Scientist: The target is large ribosomal subunit protein uL22 from the Microgenomates group: MLIKAEQKFIRMSSTKLRFVANSIRKMDPERAIAYLEYLPKRAAMPLVKTIKQALANARNNLKLTDNLVIRELSVGEGPRYKRGMAASKGQYHPIVKKTAHIRVILETVEQKKGGKRWDKKLTQSVSEQA

The starting nanobody, numbered sequentially, is: QVQLQESGGGLVQAGGSLRLSCAASGRNIRVVRMGWFRQAPGKEREFVAAVYRVSGTTYYADSVKGRFTISRDNAKNTVFLQMNSLKPEDTAVYYCAGEFVTLRGGYLTLNDYWGKGTQVTVSS

Co-folded model of the target and the binder:
Amino acid sequence: MLIKAEQKFIRMSSTKLRFVANSIRKMDPERAIAYLEYLPKRAAMPLVKTIKQALANARNNLKLTDNLVIRELSVGEGPRYKRGMAASKGQYHPIVKKTAHIRVILETVEQKKGGKRWDKKLTQSVSEQA
Amino acid sequence: QVQLQESGGGLVQAGGSLRLSCAASGRNIRVVRMGWFRQAPGKEREFVAAVYRVSGTTYYADSVKGRFTISRDNAKNTVFLQMNSLKPEDTAVYYCAGEFVTLRGGYLTLNDYWGKGTQVTVSS
């Protein structure tokens, strides 16, 4: 089953967003959000918002309990617009503002329920620290 | 560095209730999930319950479903385990566990941490 969320007309260049999106493309949505929230990049927060919306659509609206993976994380170029800034002595200096769109598609995957992925990892960590 | 500290263990009669707490402390941490494991004497450690931070999704071992409730304080990195209808077989050391994003050597990594454990004893 596929779950979609989009955020359009983000006031940020698609290049900056795509660079950050590539860093989390292989992560599941819960881990991707935690990673991006730690990351000191302005481009991380629009991705966090969009992934959170897709996750909420799956969990709250569709009541899905399955594990989720990121099937698609795409960044599209949006419209550009020019903005004038008055300079000293009446000169006009145009500023180009770029926009972008984010699309997230999550996919349900068949996995064992509960904390089974976690218990293998935690068992190894305990033996290492003891 | 992340530290997990459990509290709330103790002795309780069968049928009673107990609430465990676990606080995570550390600088610049991001929680992925937190949860509880337990280990009774002579047995392997077993999963009890977990909650994801972002979605709030919860998971339970079959042996505790309907009796135990895991919850999280949204303002703090703290989880609680409400244990109702306790049975003598629930007697164990209960360990808080967490998966966090941490910064190590300039890299963001996913690491697992354990608390020291708190004893829960359910008398018949």
């Amino acid at each position: 089953m596929l779950i979609k969320a989009e955020q359009k007309f983000i006031r940020m260049s698609s290049t900056k967003l795509r660079f950050v999106a590539n860093s989390i493309r292989k992560m599941d949505p819960e881990r991707a959000i935690a990673y991006l929230e730690y990351l000191p990049k302005r481009a991380a927060m629009p991705l966090v918002k969009t992934i959170k919306q897709a996750l909420a659509n799956a969990r709250n609206n569709l009541k899905l309990t399955d594990n989720l993976v990121i099937r698609e994380l795409s960044v599209g170029e949006g419209p550009r617009y020019k903005r004038g800034m008055a300079a000293s002595k009446g000169q006009y200096h145009p500023i180009v503002k770029k926009t972008a769109h984010i699309r997230v598609i999550l996919e349900t995957v068949e996995q064992k329920k509960g904390g089974k992925r976690w218990d293998k990892k935690l068992t190894q960590s305990v033996s290492e620290q003891a | 560095q992340v530290q997990l500290q459990e509290s709330g263990g103790g002795l309780v009669q069968a049928g009673g209730s107990l609430r465990l707490s676990c606080a995570a402390s550390g600088r610049n941490i991001r929680v992925v999930r937190m949860g509880w494991f337990r280990q009774a004497p002579g047995k392997e450690r077993e999963f009890v319950a977990a909650v994801y931070r972002v979605s709030g999704t919860t998971y339970y071992a079959d042996s505790v479903k309907g009796r135990f409730t895991i919850s999280r304080d949204n303002a703090k990195n703290t989880v609680f385990l409400q244990m109702n209808s306790l049975k003598p077989e629930d007697t164990a050391v209960y360990y808080c566990a967490g998966e966090f994003v941490t910064l190590r050597g300039g890299y963001l990594t996913l690491n697992d941490y354990w608390g020291k454990g708190t004893q829960v004893t359910v008398s018949s």

All structures and binding outcomes here are computed, not measured.

What does R33I+L108P do to the nanobody?

Colleague: The modelled interaction gets stronger. In CDR1, I33 removes a positive charge beside target R31, plausibly easing repulsion. In CDR3, P108 keeps leucine's contacts with target Y35 and Y38 and adds L39. Either mutation could be responsible, and this variant becomes the parent sequence.

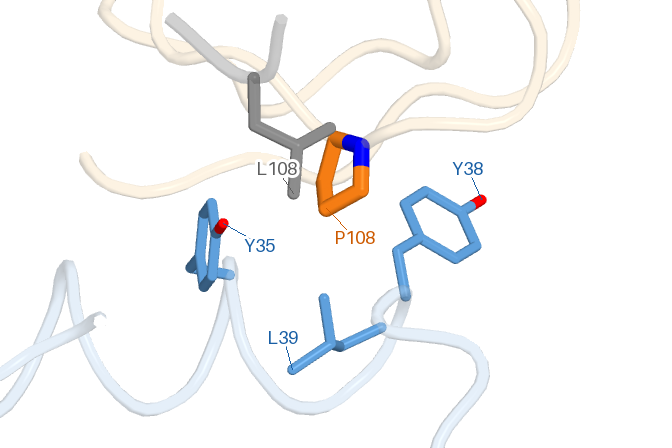
L108P near target Y35, Y38 and L39, with the old side chain gray, the new orange and target residues blue. Here and below, any dashes link polar atoms that lie close in one sampled model; the text goes by what most predictions agree on, which may be fewer bonds.

Scientist: How about Y52V+S55E in CDR2?

Colleague: It ranks far worse. V52 still touches target E30, but position 55 loses its hydrogen bonds to E30 and puts a negative charge beside it. A new salt bridge to target R59 apparently cannot compensate.

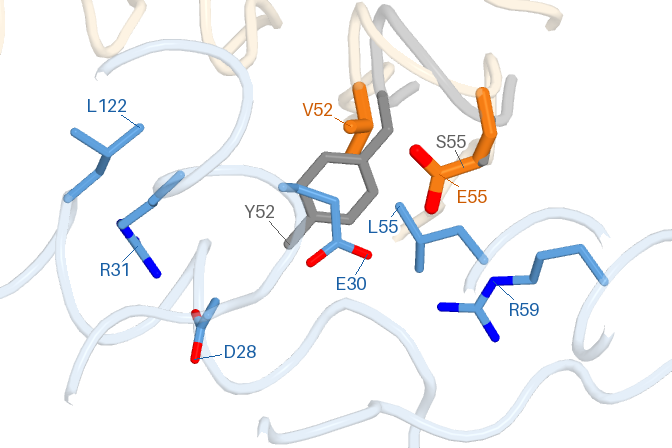
Y52V+S55E with target E30, R31, L55 and R59.

Scientist: And V54I+Y59F, in the same loop?

Colleague: The ranking is essentially unchanged, so the parent sequence stays. I54 still rests against target I33 and L55 but loses a backbone hydrogen bond to E30. F59, lacking the hydroxyl, touches target N67 without hydrogen bonding. Both bonds seem dispensable here.

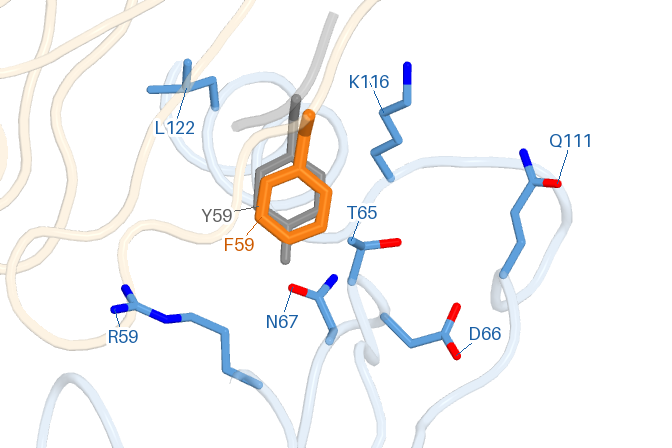
Y59F near target T65, D66 and N67.

Scientist: What happens with E99Y+L103R in CDR3?

Colleague: It is predicted to bind more weakly. Y99 lies against target R31 and L122 but cannot form glutamate's salt bridge to R31, a plausible cost. R103 touches target Y38, as leucine does. Binder residues 54 and 55 also lose backbone hydrogen bonds to target E30.

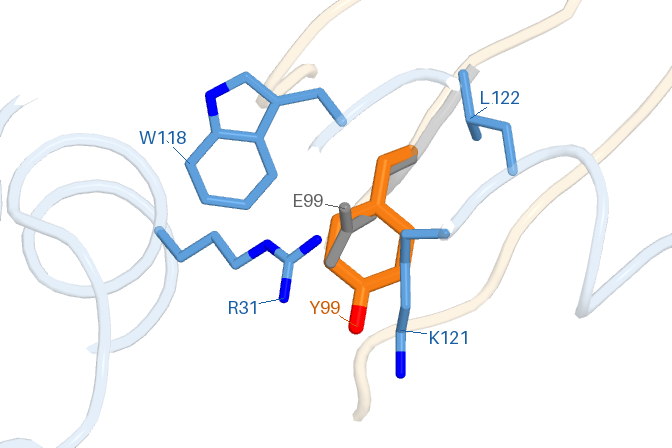
E99Y with target R31, W118, K121 and L122.

Scientist: Where does V31F+P108Y land?

Colleague: Far below the parent sequence in the ranking. In the parent, CDR1's V31 grazes target A34, and P108 sits against target Y35, Y38 and L39. Two aromatic rings may be too bulky, but the variant has no reliable pose to check that against.

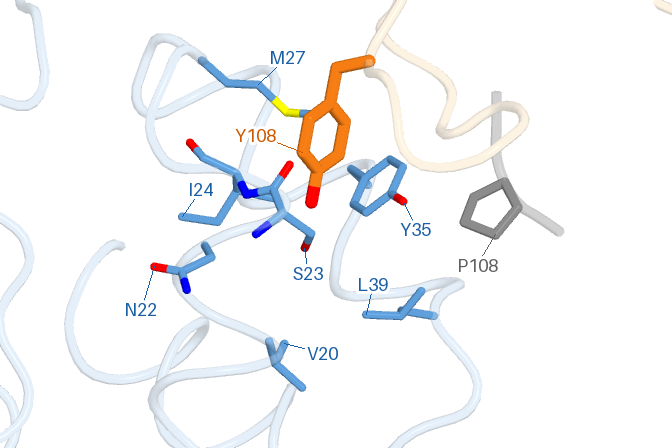
P108Y laid onto the earlier design's pose, near target M27, Y35 and L39.

Scientist: What about R30K+V32T in CDR1?

Colleague: It underperforms in silico. K30 keeps the charge but loses arginine's salt bridge to target E37 and its contact with A34. The more polar T32 retains target R31 but lets go of E30. Even these conservative mutations thin out the loop's contacts.

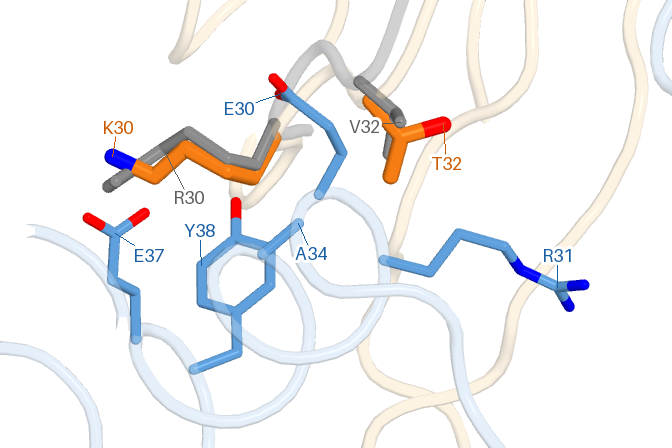
R30K+V32T with target E30, R31, A34, E37 and Y38.

Scientist: How does N28S+V101L compare?

Colleague: It ranks about level, and isn't kept. In CDR1, S28 makes a backbone hydrogen bond to target Y38, which asparagine only brushes. In CDR3, L101 covers target A34, Y35 and Y38 just like valine, suggesting room for either aliphatic side chain. Binder V32 and V54 lose some contacts.

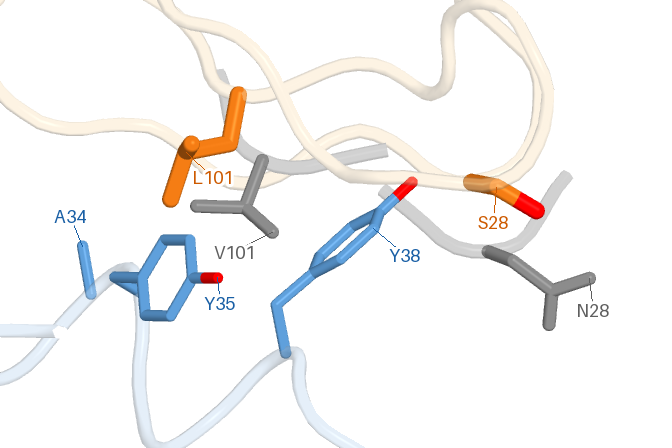
N28S+V101L with target A34, Y35 and Y38.

Scientist: And Y52F+E99M?

Colleague: The modelled interaction gets much weaker. F52 keeps tyrosine's contact with target E30, while M99 touches target R31 and K121 without a salt bridge. Like E99Y, this suggests that R31 prefers an acidic partner, though the missing hydroxyl at 52 may contribute.

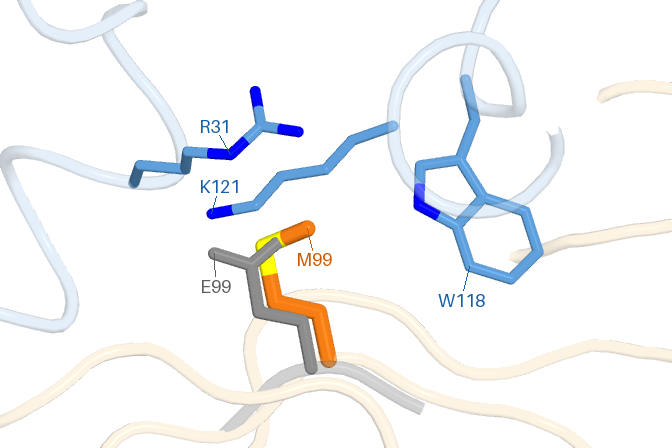
E99M with target R31, W118 and K121.

Scientist: What does Y52R+Y59F give?

Colleague: No real change in rank, so the parent sequence stands. R52 maintains contact with target E30 and adds a salt bridge to D28, suiting this acidic patch. F59 gives up the hydrogen bond to target N67, which again seems affordable.

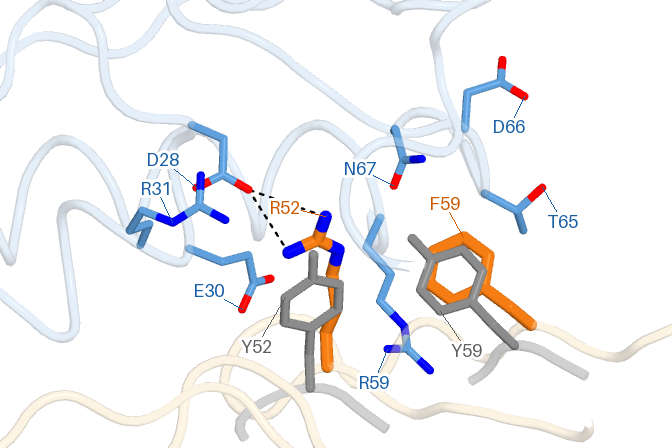
Y52R+Y59F with target D28, E30, R31 and N67.

Scientist: Back in CDR3, what about G98N+L103V?

Colleague: That is computed to be highly unfavorable. Position 98 only skims target W118 before and after, and V103 meets target Y38 as leucine does, so the contacts don't explain it. Perhaps the loop needs a backbone shape that glycine allows.

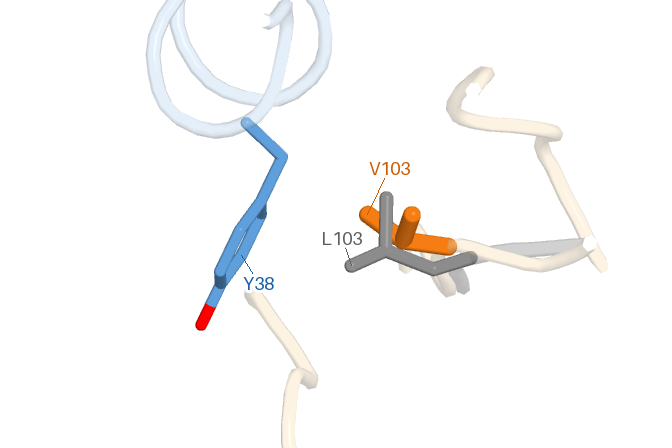
L103V beside target Y38.

Scientist: How does S55M+Y107W fare?

Colleague: It outperforms the parent sequence in silico and replaces it. M55 gives up serine's side-chain hydrogen bond to target E30 but keeps the backbone one, and its long, flexible chain lies against target E30, L55, R59 and T65. In CDR3, W107 loses tyrosine's contact with target L39 and finds no lasting partner. That points to methionine, though neither mutation appears alone. Binder R30 also loses its salt bridge to target E37, so that bridge seems inessential.

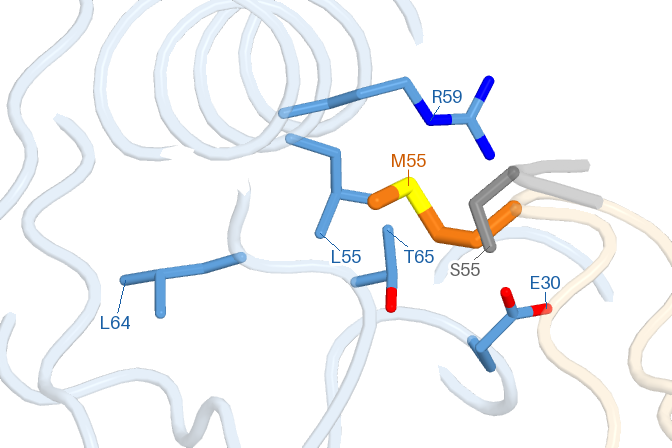
S55M with target E30, L55, R59 and T65.

Scientist: What follows from G98K+D112L in CDR3?

Colleague: Predicted binding is much weaker. K98 loses glycine's faint contact with target W118. L112 reaches W118 but forfeits aspartate's salt bridge to target K121 and its contact with L122. Losing that charge pair could hurt, as could replacing glycine again.

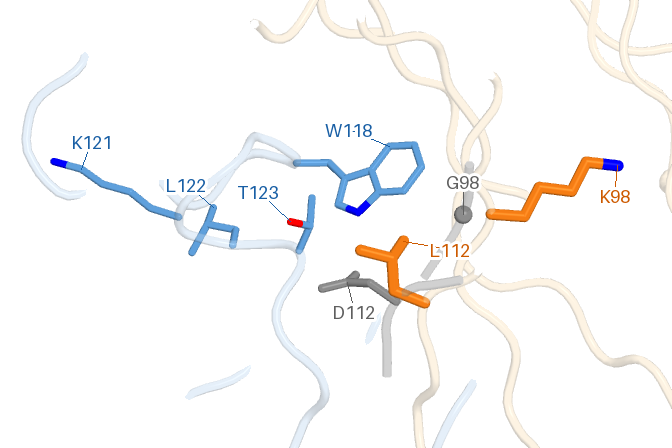
G98K+D112L with target W118, K121 and L122.

Scientist: And R30T+V32F in CDR1?

Colleague: It ranks far lower, and its placement on the target is uncertain. In the parent sequence, R30 spans target A34, E37 and Y38, while V32 meets target E30 and R31. Threonine may be too short and phenylalanine too large, but that is conjecture.

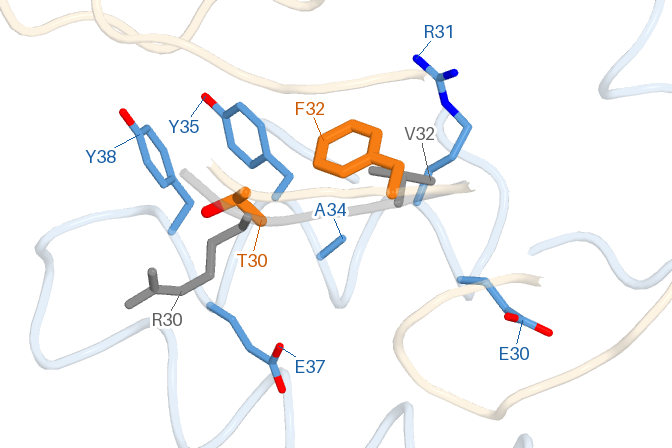
R30T+V32F with target E30, R31, A34, E37 and Y38.

Scientist: What about R53L+Y59L in CDR2?

Colleague: The modelled interaction weakens sharply. L53 loses arginine's salt bridge to target E37 and hardly reaches E30. L59 only grazes target N67 and G115, whereas tyrosine rests against G115. Since variants with F59 hold their rank, the loss may reflect the missing ring, the missing charge or both.

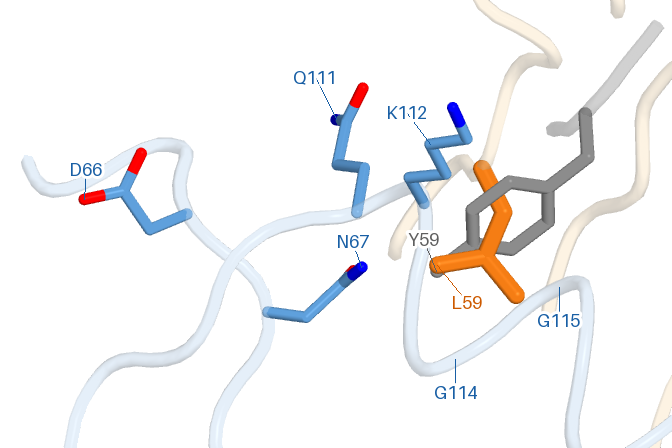
Y59L near target N67, G114 and G115.

Scientist: How does V32T+Y52F do?

Colleague: It underperforms badly in silico. T32 shifts from target E30 and R31 to A34. F52 touches target D28, E30 and R31 but loses the hydrogen bond that tyrosine makes to R31 in this parent sequence. Variants with valine or phenylalanine at 52 all fall while the arginine one holds, suggesting that a polar tip helps, though each carries another mutation.

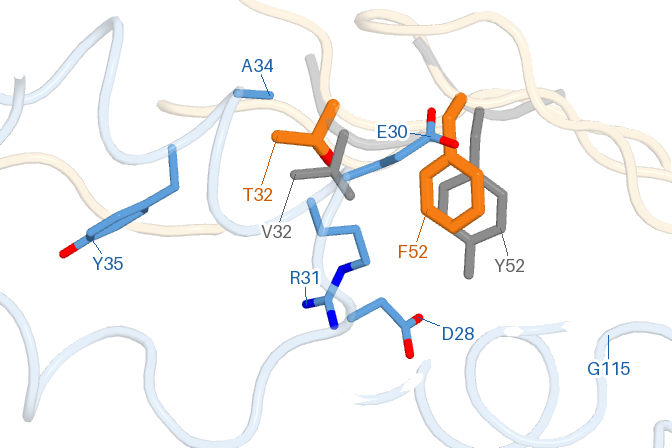
V32T+Y52F with target D28, E30, R31 and A34.

Scientist: Which design is best overall?

Colleague: The one carrying R33I+S55M+Y107W+L108P, which ranks far above the start and has a confidently predicted interface: QVQLQESGGGLVQAGGSLRLSCAASGRNIRVVIMGWFRQAPGKEREFVAAVYRVMGTTYYADSVKGRFTISRDNAKNTVFLQMNSLKPEDTAVYYCAGEFVTLRGGWPTLNDYWGKGTQVTVSS

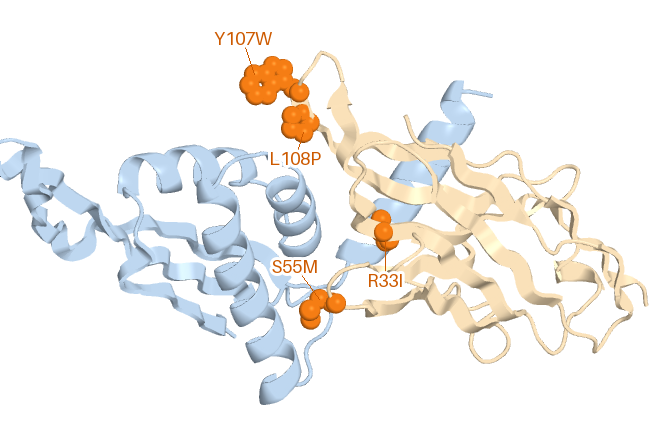
The final complex, with the target pale blue, the binder pale orange and side chains differing from the start as orange spheres.

Scientist: So what does this target want from a binder?

Colleague: The predictions favor nonpolar packing flanked by matched charges, although paired mutations leave individual contributions uncertain. Binder V101, L103 and P108 cover the patch around target Y35 and Y38, joined by R30's long side chain. Binder I33, F37, A50, A97 and W114 cover the helix bearing target W118 and L122. The favored charge pairs are binder E99 with target R31, R53 with target E37, and D112 with target K121.

Elsewhere on the binder, the predictions favor valine at 32, a long side chain with a polar tip at 52, methionine at 55, an aromatic ring at 59 and glycine at 98. They argue against a positive charge at 33, an acid at 55, stripping the paired charges and, more tentatively, bulky rings at 31, 32 or 108.